What Makes a Better Minibinder for Complex I Assembly Factor 3?

The surface the binder covers is a mostly greasy patch, built from a helix, the loop before it, the loop after it and the strand that follows, with a few charged and polar side chains among the greasy ones. It belongs to NADH dehydrogenase [ubiquinone] 1 alpha subcomplex assembly factor 3 from Cocleimonas.

Target sequence: MKFAEDHNSARYKISAYDNNSVAINGEPYMRSLVLSPMELIADWAPQRYSDLTADHLEAFYRLNAEIIILGTGNTQIFPSADILRRLAEGKIGYEVMDTQAACRTFNILMAEGRNVVAGFFLD

The starting binder is a 66-residue helical minibinder.

Starting binder sequence: NELAELILENIGLISVRSSMFMFFHFLDDKISEEEKKELKKEMEGKSPEEIRKIIIKYVKKKYLGE

Backbone model:
Amino acid sequence: MKFAEDHNSARYKISAYDNNSVAINGEPYMRSLVLSPMELIADWAPQRYSDLTADHLEAFYRLNAEIIILGTGNTQIFPSADILRRLAEGKIGYEVMDTQAACRTFNILMAEGRNVVAGFFLD
Amino acid sequence: NELAELILENIGLISVRSSMFMFFHFLDDKISEEEKKELKKEMEGKSPEEIRKIIIKYVKKKYLGE
């Protein structure tokens, strides 16, 4: 008896990254974005991490995140009280890290078949 | 203490590694170096759940009067 293999067919993976860009399926992006295995929001309104508000987090919940990754740019930057309050209300597990760590984490969780939703800042 | 309450509301939603980072970073200037050493020593060799409980207990005792 053979076990059927369960294949996860994600549309997006992060192919490369540096301090100024994230390459998704080989295409470089140089501004903030939201990414899940199946969706890319390349025009996410907050261009810099300091612009992030609680309302901007709604994109993560609309995409049905199992886990939220927030890549805060070149350094890890703790969320403000308003962001922490919204994340607590959302009741979805999350992590906050610099963007390069966030890219590595996204690929790992996506490869494990998780619906990870990441917001990336590049500043 | 609103920050302490927000830490407690979020601590169950993040990894223990992130919880330790949040705790020591946000409260760094409110914890003496001797207290930091004692807390880090208490956390050595502990499971993730035990470490989370240590953080919760400390925050409640020191900042929320419990």
């Amino acid at each position: 008896m053979k076990f059927a293999e369960d294949h996860n067919s994600a549309r997006y993976k992060i192919s490369a990254y540096d301090n100024n860009s994230v390459a998704i399926n080989g295409e470089p992006y140089m501004r903030s974005l939201v990414l899940s295995p199946m969706e890319l929001i390349a025009d996410w309104a907050p261009q810099r991490y300091s612009d992030l508000t609680a309302d901007h987090l709604e994109a993560f919940y609309r995409l049905n995140a199992e886990i939220i990754i927030l890549g805060t740019g070149n350094t890890q930057i703790f969320p403000s009280a308003d962001i922490l309050r919204r994340l607590a209300e959302g009741k979805i597990g999350y992590e906050v890290m610099d963007t390069q760590a966030a890219c590595r984490t996204f690929n790992i969780l996506m490869a494990e078949g998780r619906n990870v939703v990441a917001g990336f800042f590049l500043d | 203490n609103e920050l302490a309450e927000l830490i407690l509301e979020n601590i169950g939603l993040i990894s223990v590694r992130s919880s330790m980072f949040m705790f020591f970073h946000f409260l760094d200037d409110k914890i003496s170096e001797e207290e930091k050493k004692e807390l880090k020593k208490e956390m050595e060799g502990k499971s993730p759940e035990e470490i989370r409980k240590i953080i919760i207990k400390y925050v409640k005792k020191k900042y929320l009067g419990e």

On the target, the patch includes F78 and P79 in the first loop, A81, L84, R85 and A88 on the helix, K91 and I92 in the second loop, and Y94, E95 and V96 on the strand. On the binder, helix 1 supplies E2, which forms a salt bridge with the target's R85, along with L6, N10 and L13. A short loop (I14, S15) meets Y94 and E95, and helix 2 brings S18, F21, M22, H25 and F26, the last four around F78. The structures are modelled, and every shift in binding is a prediction, not a measurement. Each mutant is compared with the parent, the best design so far.

1. Q: The first mutant is S18M + F21R + L64F. In the parent, S18 hydrogen-bonds to the target's E95, F21 packs against Q76 and F78, and L64 touches nothing on the target. What happens? A: The mutant ranks better, so M18, R21 and F64 carry forward. M18 now packs against F78 and V96, while R21 hydrogen-bonds to Q76 and still lies against F78. A likely reason is that a greasy side chain suits greasy neighbors at 18 and a polar one suits Q76 at 21, though the three mutations are not separated.

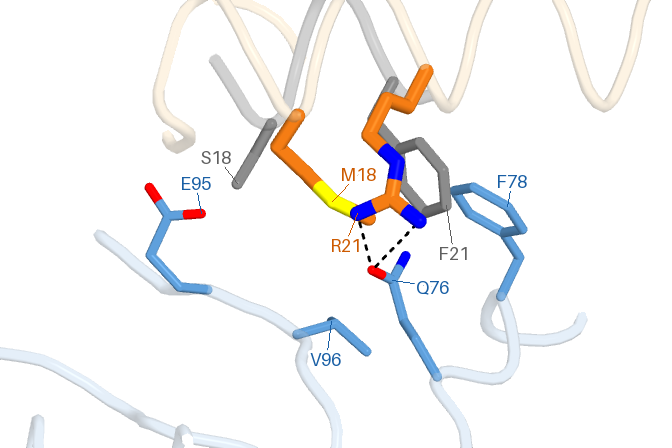
S18M and F21R near the target's Q76, F78, E95 and V96, with old side chains gray, new ones orange and target residues blue. Dashes in these pictures mark polar contacts in a single prediction; the discussion ignores those that don't recur across predictions.

2. Q: M22 sits on helix 2 and packs against the target's L84. What does M22I do? A: It is predicted to be very harmful, and the parent stays. I22 hardly reaches L84, and nearby contacts go too: L6 with L84, F26 with F78, and N10's hydrogen bond to the backbone of A88. Isoleucine is shorter than methionine, which probably costs it reach.

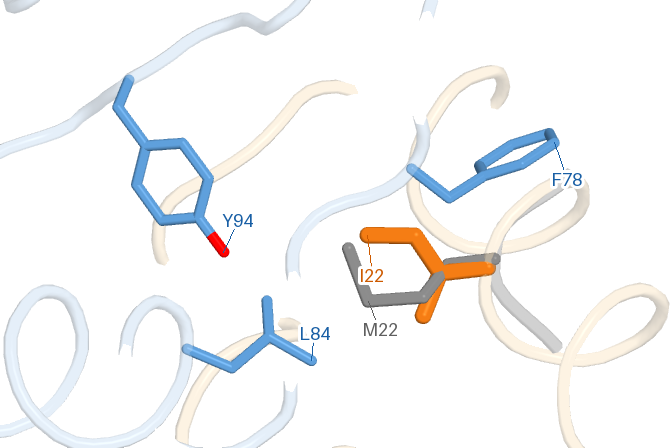
M22I beside the target's F78, L84 and Y94.

3. Q: The next mutant is L13E + I14L + S15Q. L13 packs against A88, K91 and Y94 and pairs backbone to backbone with Y94; I14 packs against Y94; S15 hydrogen-bonds to E95 through both backbone and side chain. How does the trio fare? A: It ranks far worse, and the parent stands. The model gives no trustworthy placement, so no new contacts can be read. Putting a negative charge in L13's greasy spot is a plausible culprit, but the trio cannot single it out.

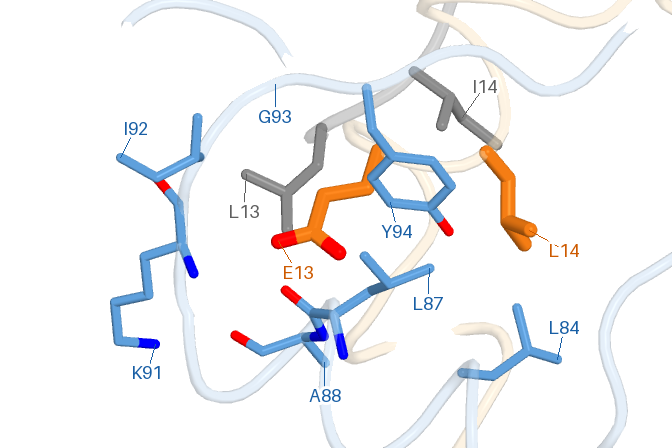
L13E and I14L, laid onto the earlier design's pose, near the target's L84, L87, A88, K91, I92, G93 and Y94.

4. Q: I14 packs against the target's Y94 from the loop. What if it loses one carbon, as I14V? A: The mutant ranks worse, though not drastically, and is dropped. V14 still packs against Y94, but N10 loses its hydrogen bond to the backbone of A88. The smaller side chain may fill the space by Y94 less well.

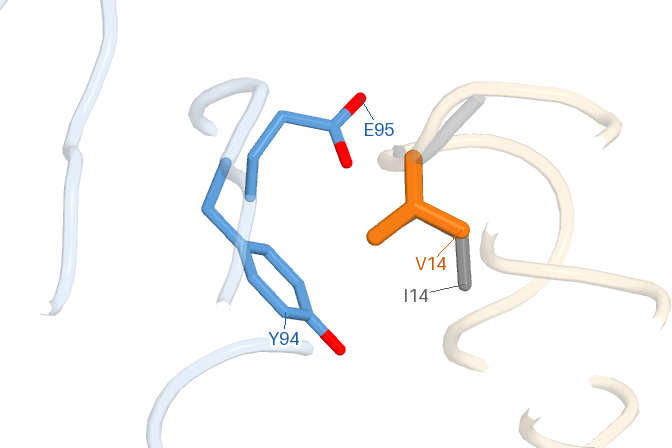
I14V near the target's Y94 and E95.

5. Q: L13I keeps the side chain greasy and the same size. Is that enough to keep what L13 has, namely packing on A88, K91 and Y94 and a backbone pairing with Y94? A: No: a large predicted loss, and L13 remains. The binder again has no reliable modelled position, so the contacts cannot say why. Isoleucine differs from leucine only in where it branches, which suggests that shape matters here as well as greasiness.

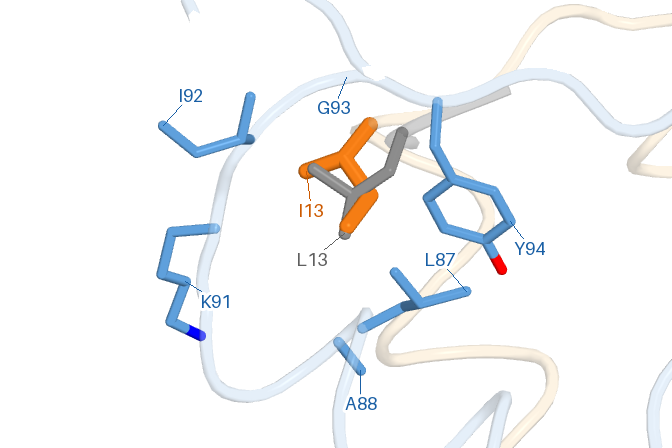
L13I near the target's L87, A88, K91, I92, G93 and Y94.

6. Q: Y63 lies on helix 4 and makes no steady contact with the target. What does Y63F, which removes a hydroxyl, do? A: It is predicted to be helpful, and F63 joins the parent. F63 does not touch the target either. Elsewhere M22 gains packing on F78 and P79, while M18 gives up F78 and keeps V96. The contacts do not show how so distant a change brings this about.

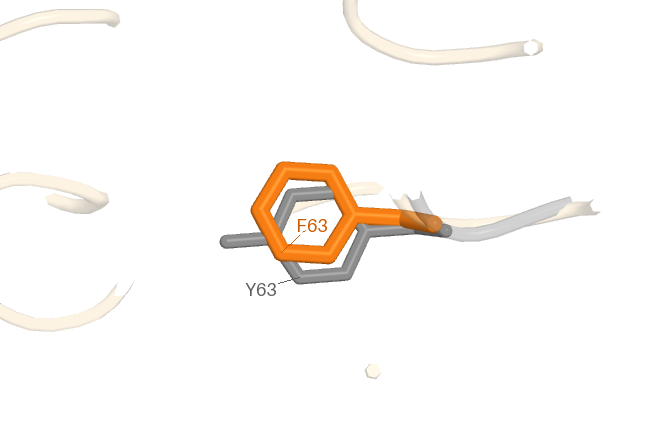
Y63F on helix 4, with no target residue close enough to be drawn.

7. Q: Now I14A + S15W + F26H. I14 packs against Y94, S15 holds E95 by its two hydrogen bonds, and F26 packs against F78 and L84. What is the result? A: The mutant ranks far worse, and the parent is unchanged. With no dependable pose, no new contacts can be described. Swapping greasy F26 for more polar histidine may hurt, but so may either loop mutation.

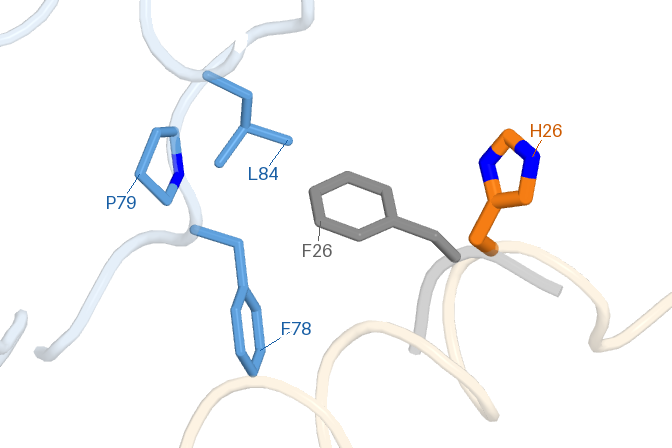
F26H, laid onto the earlier design's pose, near the target's F78, P79 and L84.

8. Q: F26L, made alone, trades an aromatic ring for a smaller greasy side chain. Can leucine do the work of F26, which packs against F78 and L84? A: Not fully: this is a plain predicted loss, and F26 stays. L26 only grazes L84, and M22 lets go of P79 and L84, although M18 regains F78. The ring's larger surface probably serves better between these greasy residues.

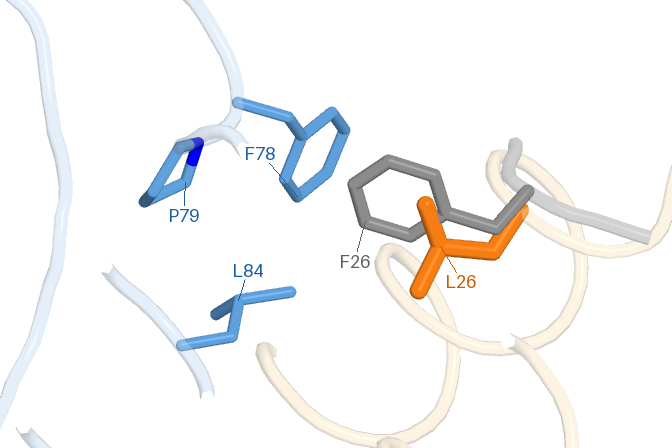
F26L near the target's F78, P79 and L84.

9. Q: E2Q + L13F + F26L alters three contacts: E2's salt bridge with R85, L13's packing on A88, K91 and Y94, and F26's packing on F78 and L84. Where does it rank? A: Far below the parent, which stays. Q2 has no steady contact. F13 keeps the backbone pairing with Y94 and adds I92 but loses A88, and L26 keeps only F78. Removing E2's charge plausibly weakens its attraction to positive R85; how much each mutation costs is unknown.

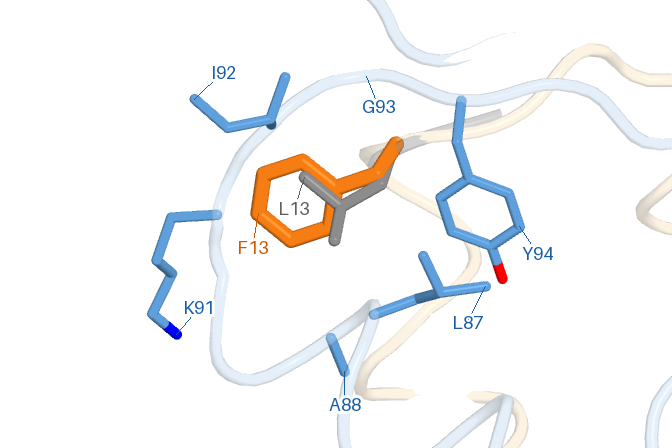
L13F near the target's L87, A88, K91, I92, G93 and Y94.

10. Q: In I14V + H25N + K53E, I14 packs against Y94, H25 packs against F78, and K53 has no steady target contact. What follows? A: The mutant is predicted to be very harmful and is set aside. V14 and N25 keep their partners and E53 still has none, yet M22 loses P79 and L84. Why the drop is so large is not clear from these contacts.

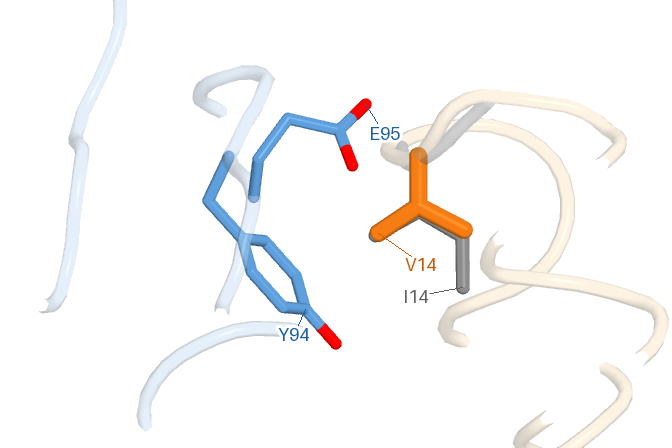
I14V near the target's Y94 and E95.

11. Q: N10L + M18L + M22I makes three positions greasy and branched. N10 hydrogen-bonds to Y94 and to the backbone of L84 and packs on A88 and Y94; M18 packs on V96; M22 packs on F78, P79 and L84. Better or worse? A: Far worse, so nothing carries forward. The pose is not trustworthy. Leucine cannot replace the side-chain hydrogen bonds of N10, a likely part of the cost, but the mutations came together.

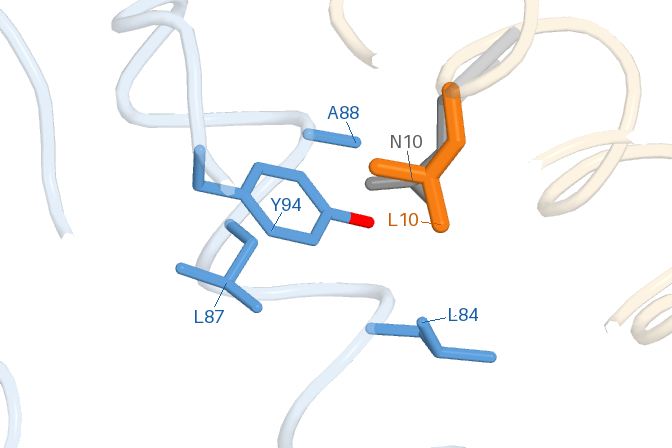
N10L, laid onto the earlier design's pose, near the target's L84, L87, A88 and Y94.

12. Q: M22I returns by itself, now that M22 packs against F78, P79 and L84. Does the changed parent alter the answer? A: It does not; the mutant again ranks far worse, and M22 stays. I22 holds F78 but misses P79 and L84, and L6 loses L84 as well. The shorter side chain again seems to reach too little.

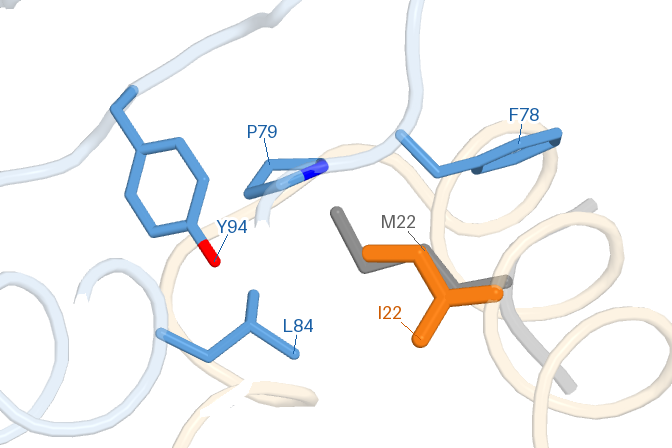
M22I near the target's F78, P79, L84 and Y94.

13. Q: I14V + H25S + F26L touches Y94 through I14, F78 through H25, and F78 and L84 through F26. What is its fate? A: It ranks worse, and the parent holds. V14 keeps Y94, S25 has no steady contact, and L26 keeps only F78. R21 also leaves F78, and M22 leaves P79 and L84, while M18 gains F78. Smaller side chains at 25 and 26 probably cover less of the greasy surface.

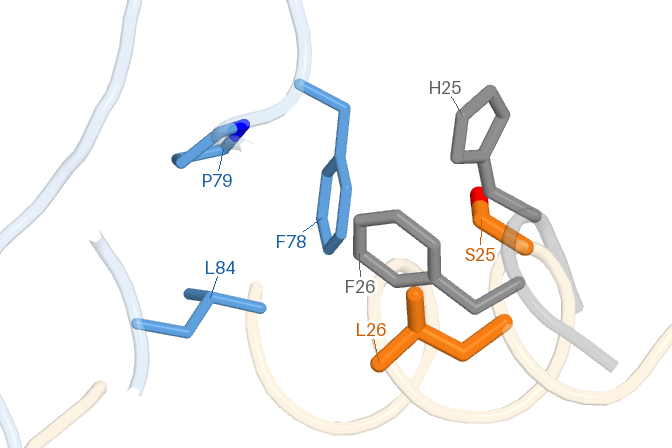
F26L and H25S near the target's F78, P79 and L84.

14. Q: I14V + S19A + K30E pairs a loop mutation at Y94 with two on helix 2, where S19 and K30 have no steady target contact. How does it compare? A: It ranks better, and V14, A19 and E30 enter the parent. V14 still packs on Y94, A19 and E30 touch nothing steadily, and M22 loses P79. The contacts do not explain the gain. I14V ranked worse alone in an earlier parent, so V14 earns no credit by itself.

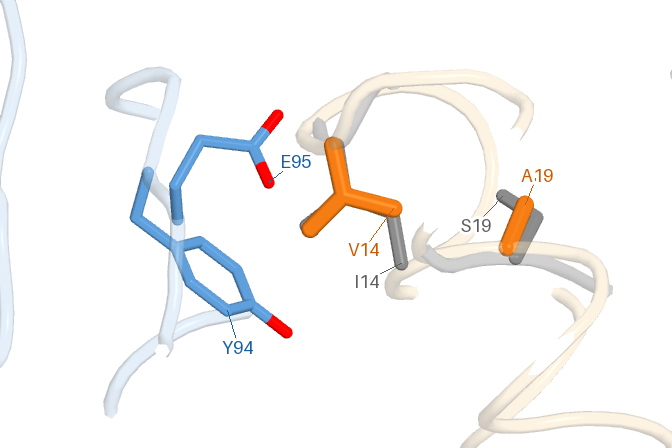
I14V and S19A near the target's Y94 and E95.

15. Q: N10I tests N10 alone. N10 hydrogen-bonds to Y94 and to the backbone of L84, and packs on L84, A88 and Y94. What does isoleucine do? A: The predicted loss is large, and N10 stays. I10 packs only on A88. Isoleucine's side chain cannot hydrogen-bond, which probably accounts for much of the harm.

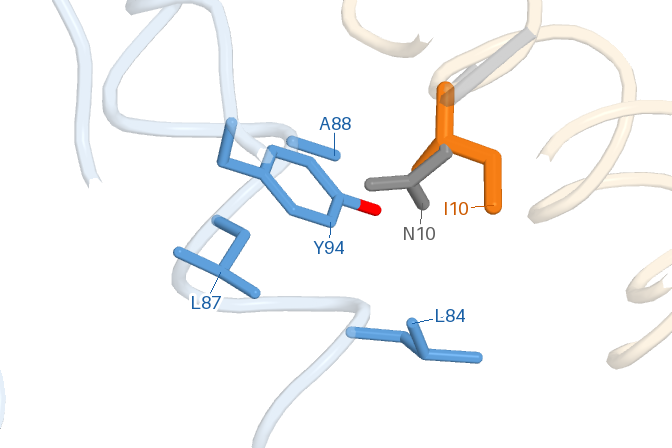
N10I near the target's L84, L87, A88 and Y94.

16. Q: Last comes E9V + N10A + F26M. E9 only brushes A88, N10 has the contacts just described, and F26 packs on F78 and L84. What is the outcome? A: The mutant ranks far worse, and the parent stands. V9 gains packing on A88 and M26 keeps both of its partners, but A10 scarcely meets Y94 and L13 loses A88. Losing N10's hydrogen bonds is the likeliest cost, though the mutations are not separated.

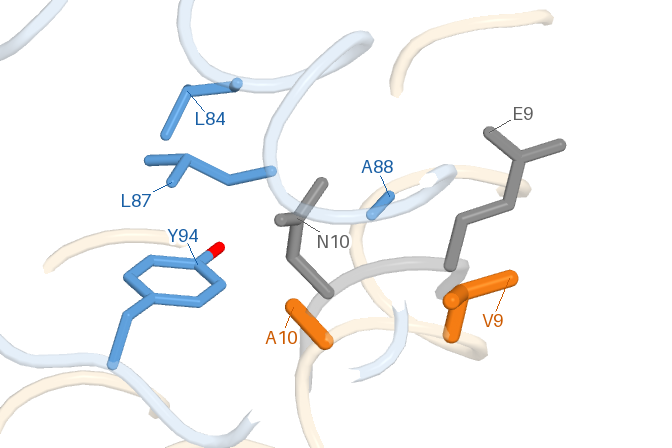
N10A and E9V near the target's L84, L87, A88 and Y94.

The best design is therefore the mutant from trial 14, carrying S18M, F21R, L64F, Y63F, I14V, S19A and K30E. It is predicted to bind far better than the starting binder, with a confidently modelled interface.

Final binder sequence: NELAELILENIGLVSVRMAMRMFFHFLDDEISEEEKKELKKEMEGKSPEEIRKIIIKYVKKKFFGE

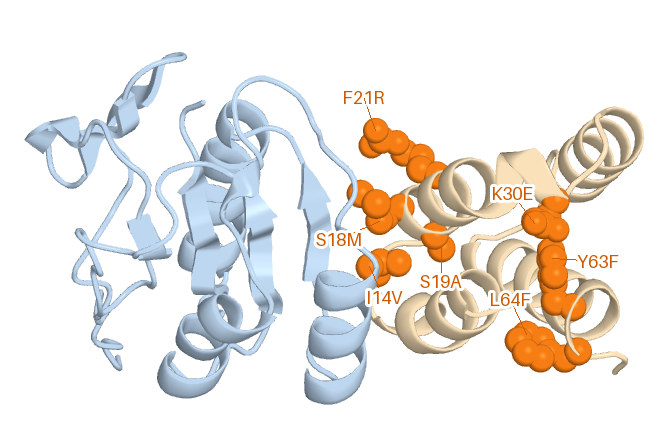
The whole final complex, target pale blue and binder pale orange, with side chains that differ from the start as orange spheres.

What does this target want from a binder? The predictions favor a polar side chain at 10 that can hydrogen-bond to Y94 and the backbone of L84: N10I fails alone, and leucine and alanine fail in company. At 13 they favor leucine against A88, K91 and Y94; isoleucine fails alone, glutamate and phenylalanine only in combinations. At 22, long, flexible methionine suits F78 and L84, and isoleucine fails twice alone. At 26 the aromatic ring of phenylalanine is preferred over leucine, while histidine and methionine were tried only alongside other mutations. M18 by V96 and R21 by Q76 and F78 arrived together in a better mutant, so their separate worth is open. Keeping E2 opposite R85, S15 at E95 and H25 at F78 is sensible, but their replacements were never tested alone. Position 14 needs a greasy side chain for Y94, and whether valine or isoleucine is better seems to depend on the rest of the design. Avoid trimming the greasy contacts around F78 and L84 or giving up N10's hydrogen bonds, and do not ignore positions away from the interface: Y63F is predicted to help without touching the target.